# Designing a nanobody against a Prevotellaceae DUF4248 protein

A protein surface that mixes aromatic rings with acidic and basic side chains poses a problem of matching. A binder must cover the nonpolar groups without crowding them, and offer partners to any polar groups it removes from water. The target here, a DUF4248 domain-containing protein from Prevotellaceae, presents such a mixture.

Target sequence: MKKDYISKHDLAHEFFPDAERHVAVNHLMRWINRCPPLVEKLRACGYRTKKRYFSPVQREIIYDFIGDP

Starting nanobody: QVQLQESGGGLVAAGGSLRLSCAASGNIFDILVMGWYRQAPGKERELVASIRGIRRTNYADSVKGRFTISRDNAKNTVYLAMASLKPEDTAVYYCAAAEIERLYGREPREEDYQYWGQGTQVTVSS

Predicted structure:
Amino acid sequence: MKKDYISKHDLAHEFFPDAERHVAVNHLMRWINRCPPLVEKLRACGYRTKKRYFSPVQREIIYDFIGDP
Amino acid sequence: QVQLQESGGGLVAAGGSLRLSCAASGNIFDILVMGWYRQAPGKERELVASIRGIRRTNYADSVKGRFTISRDNAKNTVYLAMASLKPEDTAVYYCAAAEIERLYGREPREEDYQYWGQGTQVTVSS
Repeated sequence: MKKDYISKHDLAHEFFPDAERHVAVNHLMRWINRCPPLVEKLRACGYRTKKRYFSPVQREIIYDFIGDP
Repeated sequence: QVQLQESGGGLVAAGGSLRLSCAASGNIFDILVMGWYRQAPGKERELVASIRGIRRTNYADSVKGRFTISRDNAKNTVYLAMASLKPEDTAVYYCAAAEIERLYGREPREEDYQYWGQGTQVTVSS
């Protein structure tokens, strides 16, 4: 079981708890996609656009670039 | 274009408290970092505090433990709570903001901030 994986929706909720889920996901993914080195690192760790989850490693990479929720 | 509007400045006695607000409007979706700078007469503008994302904060040594920066993303507003104010905190306080593309995950320098407010005066009397 992959207990430490987090969905895009759940991570976006951490960053934007007061926003509607779709708005929160949109905002988080815009921040990520507007930073090419972040996208590159995520892809090197197995991230693909269709994936709905981030691994623990990918989550830490996101925090390093865009800060803590 | 992003507009920043500060409020909450004024005259306060030494030892007192004040809360500054900075409301952001316009194309704010890509703003990753917001911060407060201050400039006293005859001195260079200096960083007071910055906030990256939602909760990653940074403070000048001179204000650590006395000032708190926070961000209300629902209102697109950043705050600077100032306590235990000293006369040397007297300055014009400026709100500033930087977009994610300018930072690439590094801490912002003053030149990385693209948008600036007009400033609000804080005067701390003895």

Numbering is sequential along each chain and follows no antibody scheme. Each candidate is made from the best design so far, called the reference, and compared with it. All structures and outcomes are computed rather than measured, with binding predicted from a model's score for the interface.

## Candidate 1: R55→K

R55→K, in the binder's CDR2 loop, leaves predicted binding about the same. Lysine keeps the positive charge, but neither this candidate nor the starting design is placed reliably on the target, so there are no contacts to interpret. The starting design remains the reference.

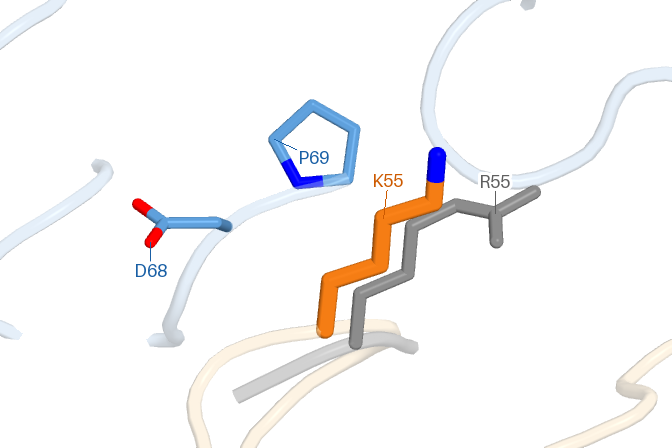
Binder R55→K, with the old side chain in gray, the new one in orange, and target D68 and P69 in blue. Here and below, any dashes link polar atoms that lie close in one sampled model; the discussion ignores those that don't recur across predictions.

## Candidate 2: F29→W/D30→N

With F29→W/D30→N in CDR1, the score hardly moves. The pair enlarges a ring and removes a negative charge, yet the binding mode stays uncertain. Neither substitution is kept.

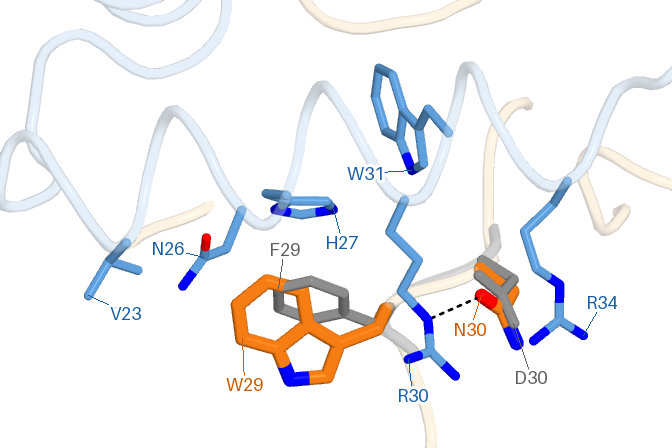
Binder F29→W/D30→N with target V23, N26, H27, R30, W31 and R34.

## Candidate 3: G53→N/I54→G

G53→N/I54→G is expected to have little effect on affinity. Shifting the flexible glycine along CDR2, with an amide gained and a hydrophobic side chain lost, yields no dependable complex. The pair is dropped.

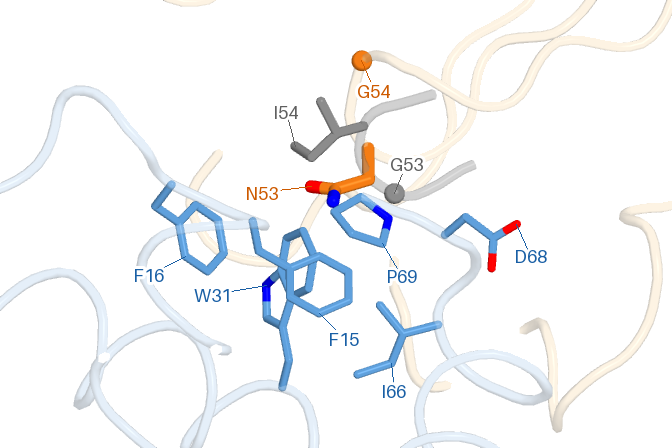
Binder G53→N/I54→G with target F15, F16, W31, I66, D68 and P69.

## Candidate 4: I54→Q

I54→Q is level with the reference by the score. Making this CDR2 position polar leaves the nanobody's placement unresolved, and isoleucine stays.

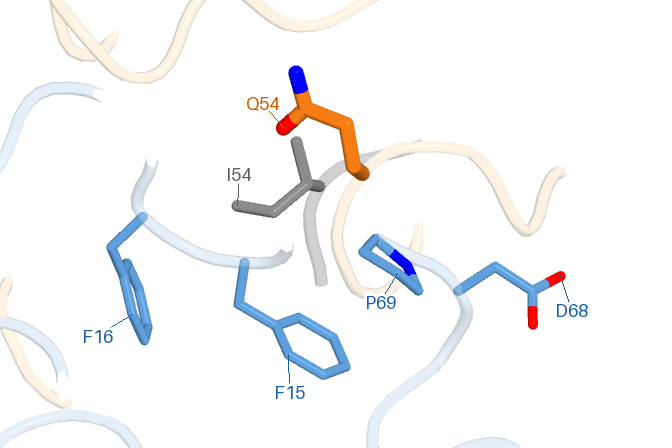
Binder I54→Q with target F15, F16, D68 and P69.

## Candidate 5: F29→I/R55→Y

Predicted binding is essentially unchanged by F29→I/R55→Y. CDR1 loses a ring and CDR2 trades a charge for one, but no clear binding mode emerges. The reference stands.

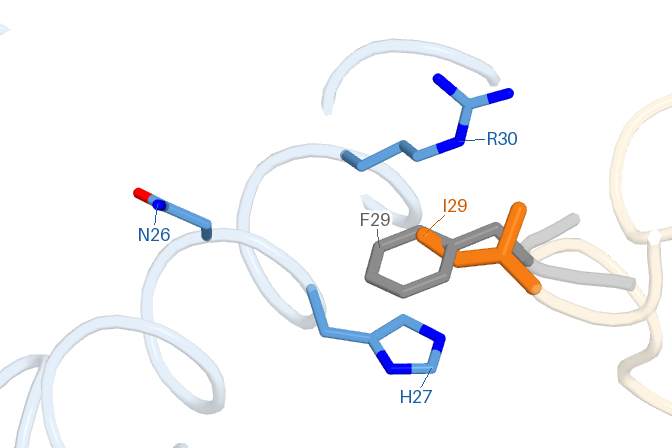
Binder F29→I with target N26, H27 and R30.

## Candidate 6: R55→K/L103→M

The candidate carrying R55→K/L103→M is predicted to bind more tightly and becomes the reference. A defined complex now appears. Binder K55 forms a backbone-to-backbone hydrogen bond with target D68 and rests against P69, while binder M103, in CDR3, grazes target C35, P37 and F65.

Since R55→K alone makes no difference, methionine probably matters, by itself or together with lysine. Its flexible, unbranched chain may fit more easily than leucine, although such faint contacts do not explain the gain.

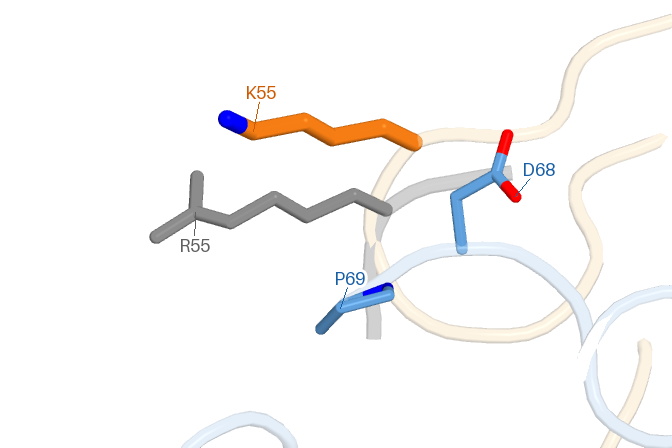
Binder R55→K with target D68 and P69.

## Candidate 7: Y104→N

With Y104→N in CDR3, the modelled interface improves, and the substitution is carried forward. Tyrosine lies against target P37, whereas asparagine only brushes target F65. Elsewhere, binder R52 gains a hydrogen bond to the backbone of F65. The smaller side chain may let the nanobody settle in a way that benefits CDR2.

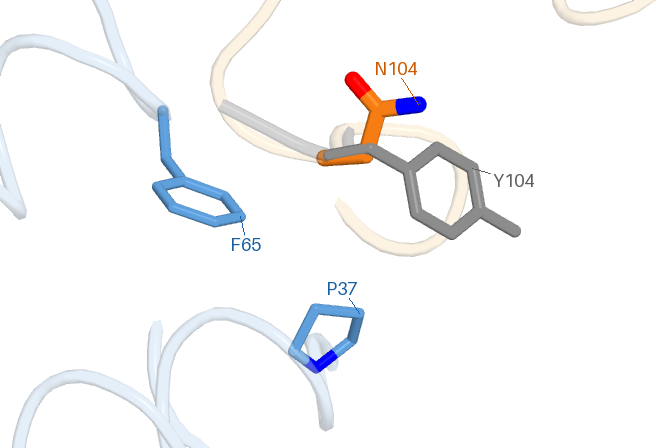
Binder Y104→N with target P37 and F65.

## Candidate 8: F29→L

F29→L is expected to enhance affinity and enters the reference. Both residues sit against target H27 and R30 and make backbone hydrogen bonds to H27 and W31. The differences lie elsewhere: binder I54 now meets target F15, and binder E99 loses its salt bridge to target R34. Leucine may preserve the local fit while allowing better seating overall.

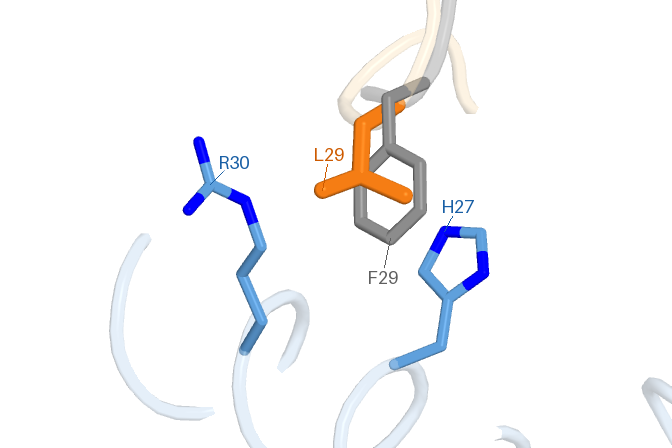
Binder F29→L with target H27 and R30.

## Candidate 9: E101→D

E101→D, in CDR3, makes no appreciable difference to predicted binding and is not kept. Either acid forms a salt bridge with target R34, suggesting that both lengths suit this position. Binder E99 also regains its bridge to R34, without evident benefit.

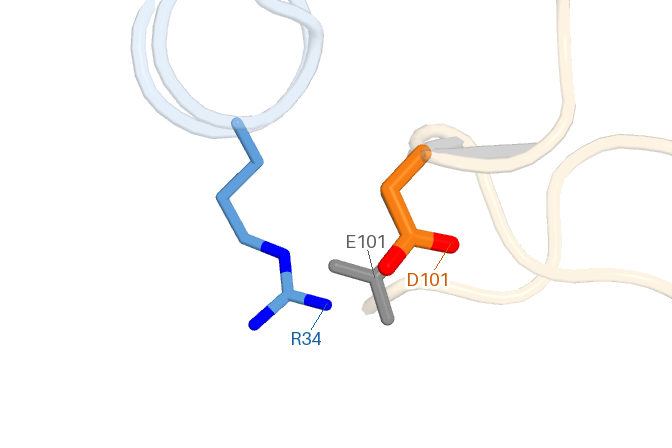
Binder E101→D with target R34.

## Candidate 10: G105→L

With G105→L in CDR3, the modelled interface deteriorates sharply, so glycine stays. Glycine makes only glancing contact with target D64 and F65, and leucine finds no lasting partner at all. The new side chain may disturb the loop without earning any packing in return, but the contacts do not account for so large a loss.

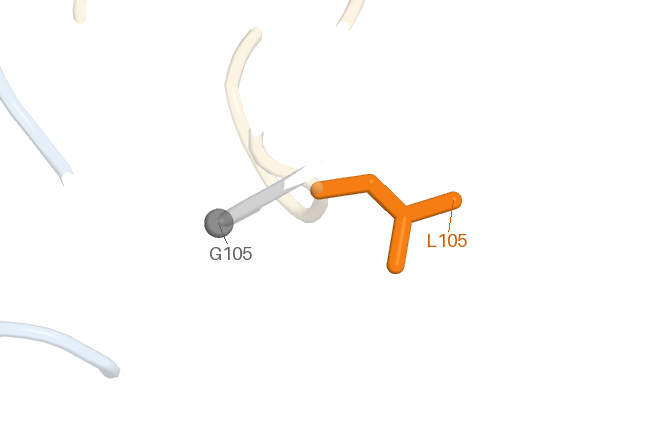
Binder G105→L, with the old binder laid onto the new pose and no target residue near enough to draw.

## Candidate 11: L32→Y

The L32→Y candidate is predicted to bind far more weakly and is set aside. In the reference, this CDR1 leucine nestles against target W31 and I66. With tyrosine, the nanobody can no longer be placed reliably. Either the ring's bulk or its polar hydroxyl could be at odds with this nonpolar patch.

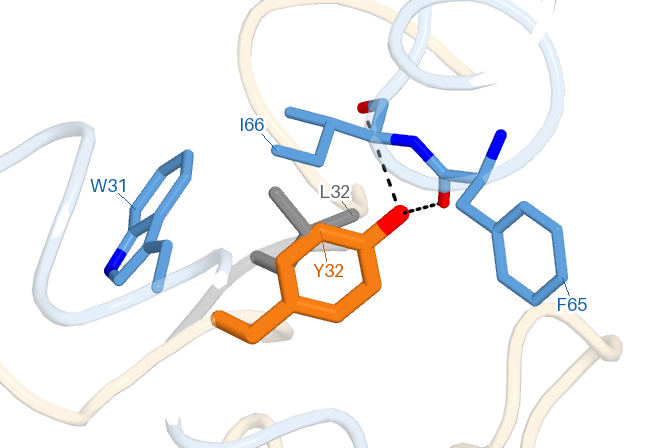
Binder L32→Y with target W31, F65 and I66.

## Candidate 12: L32→F

L32→F is expected to reduce affinity greatly, and the reference is retained. Leucine's fit against target W31 and I66 again gives way to an uncertain binding mode. Phenylalanine has no hydroxyl, so the size and rigidity of the ring are the likelier problem in both candidates.

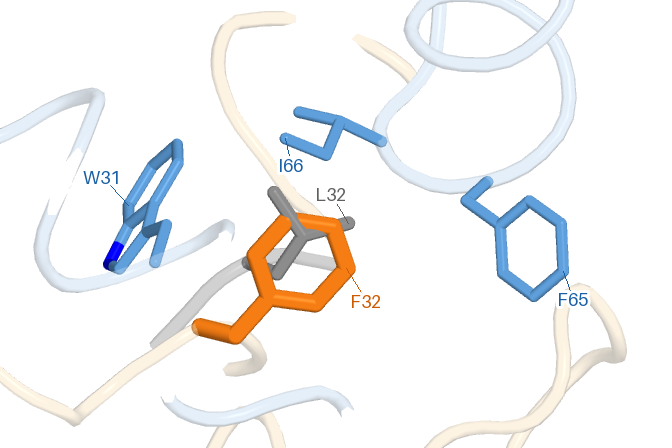
Binder L32→F with target W31, F65 and I66.

## Candidate 13: G53→Y/G105→F

G53→Y/G105→F is comparable to the reference by the score and is not adopted. Binder Y53 keeps glycine's backbone hydrogen bond with target I66 and adds packing against F16 and W31. Binder F105 spreads across target L38, K41, I61, D64 and F65.

Other binder residues rearrange. L32 reaches target F65, and K55 moves its hydrogen bonding from the backbone of target D68 to that of P69. R56 takes over from R52 in bonding to the backbone of target D64, and R52 also leaves target G67. Gains and losses may cancel. Position 105 can evidently hold a large side chain, at least alongside Y53, so bulk alone is unlikely to explain the result for G105→L.

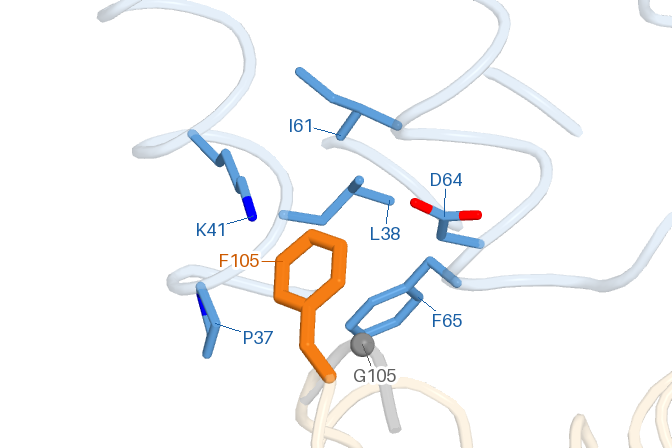
Binder G105→F with target P37, L38, K41, I61, D64 and F65.

## Candidate 14: D30→S

The D30→S candidate is far inferior by the score and is discarded. This CDR1 aspartate forms salt bridges with target R30 and R34 and also lies against R34. With neutral serine, no dependable complex remains, suggesting that the charge pairing helps anchor the nanobody.

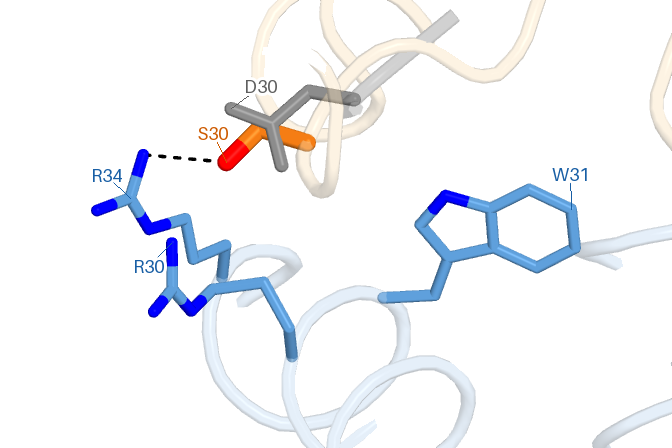
Binder D30→S with target R30, W31 and R34.

## Candidate 15: L32→V

With L32→V, the nanobody is predicted to bind more tightly, giving a new reference. Valine keeps leucine's contacts with target W31 and I66. Binder M103 now packs against target F65, while binder R52 gives up its hydrogen bond to the F65 backbone. Together with the aromatic substitutions, this points to a tight space that a compact aliphatic side chain fills best.

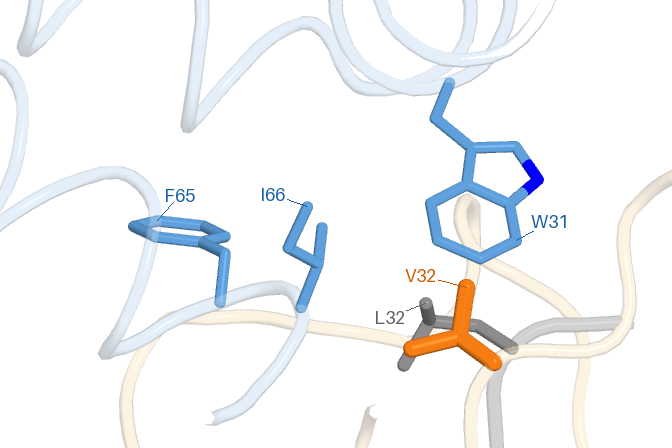
Binder L32→V with target W31, F65 and I66.

## Candidate 16: R56→W

R56→W, in CDR2, is expected to reduce affinity, so arginine stays. Arginine forms salt bridges with target D64 and D68 while lying along G67 and D68. Tryptophan covers target Y63, D64, G67 and D68 but cannot pair with the acids, and binder R52 loses contact with G67. Broader packing apparently does not repay the loss of complementary charge.

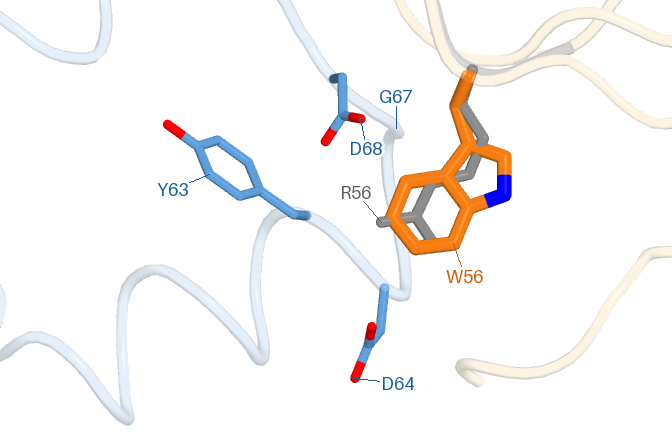
Binder R56→W with target Y63, D64, G67 and D68.

## Candidate 17: K55→R

K55→R restores the starting residue and leaves predicted binding about the same, so lysine is retained. Arginine keeps the backbone hydrogen bond with target D68 and the packing against P69, and adds a hydrogen bond to the P69 backbone. The near equivalence of these basic residues supports the inference that L103→M drives the gain in candidate 6.

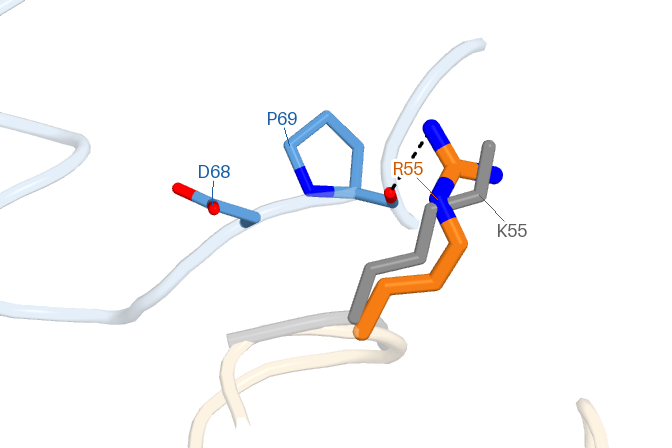
Binder K55→R with target D68 and P69.

## The final design: F29→L/L32→V/R55→K/L103→M/Y104→N

Candidate 15 is the best overall. It has a confidently modelled interface and is predicted to bind far more tightly than the starting design.

Final sequence: QVQLQESGGGLVAAGGSLRLSCAASGNILDIVVMGWYRQAPGKERELVASIRGIKRTNYADSVKGRFTISRDNAKNTVYLAMASLKPEDTAVYYCAAAEIERMNGREPREEDYQYWGQGTQVTVSS

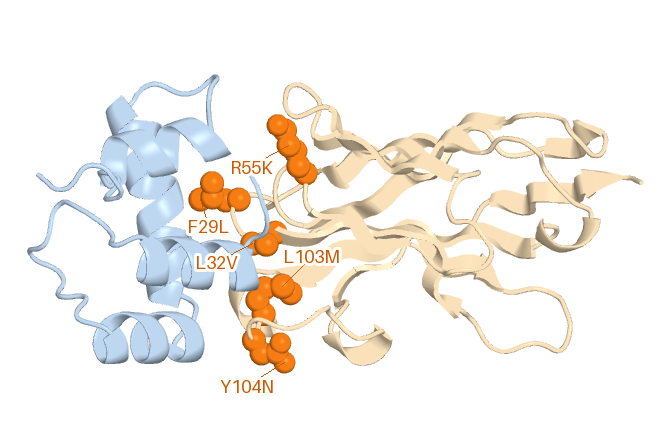
The final complex, with the target in pale blue, the binder in pale orange, and side chains that differ from the start as orange spheres.

## What this target wants from a binder

The predictions favor complementary charges around a closely fitted nonpolar center. Binder D30 pairs with target R30 and R34, and binder E99 and E101 also reach R34 in the final complex. Binder R56 supplies the positive charge for target D64 and D68.

At the center, a small aliphatic residue at binder position 32 suits target W31 and I66, while binder I100 covers target W31 and C35. Around it, the predictions favor leucine at binder position 29, against target H27 and R30, probably methionine at 103, against target F65, and asparagine over tyrosine at 104. Binder residues 53 to 55 hold target I66 and D68 through backbone hydrogen bonds, with lysine or arginine serving about equally at 55.

The substitutions to avoid, on these predictions, are an aromatic ring at binder position 32, loss of charge at 30 or 56, and leucine at 105. Extra contact alone does not ensure better predicted binding: here, several of the gains come from making a side chain smaller.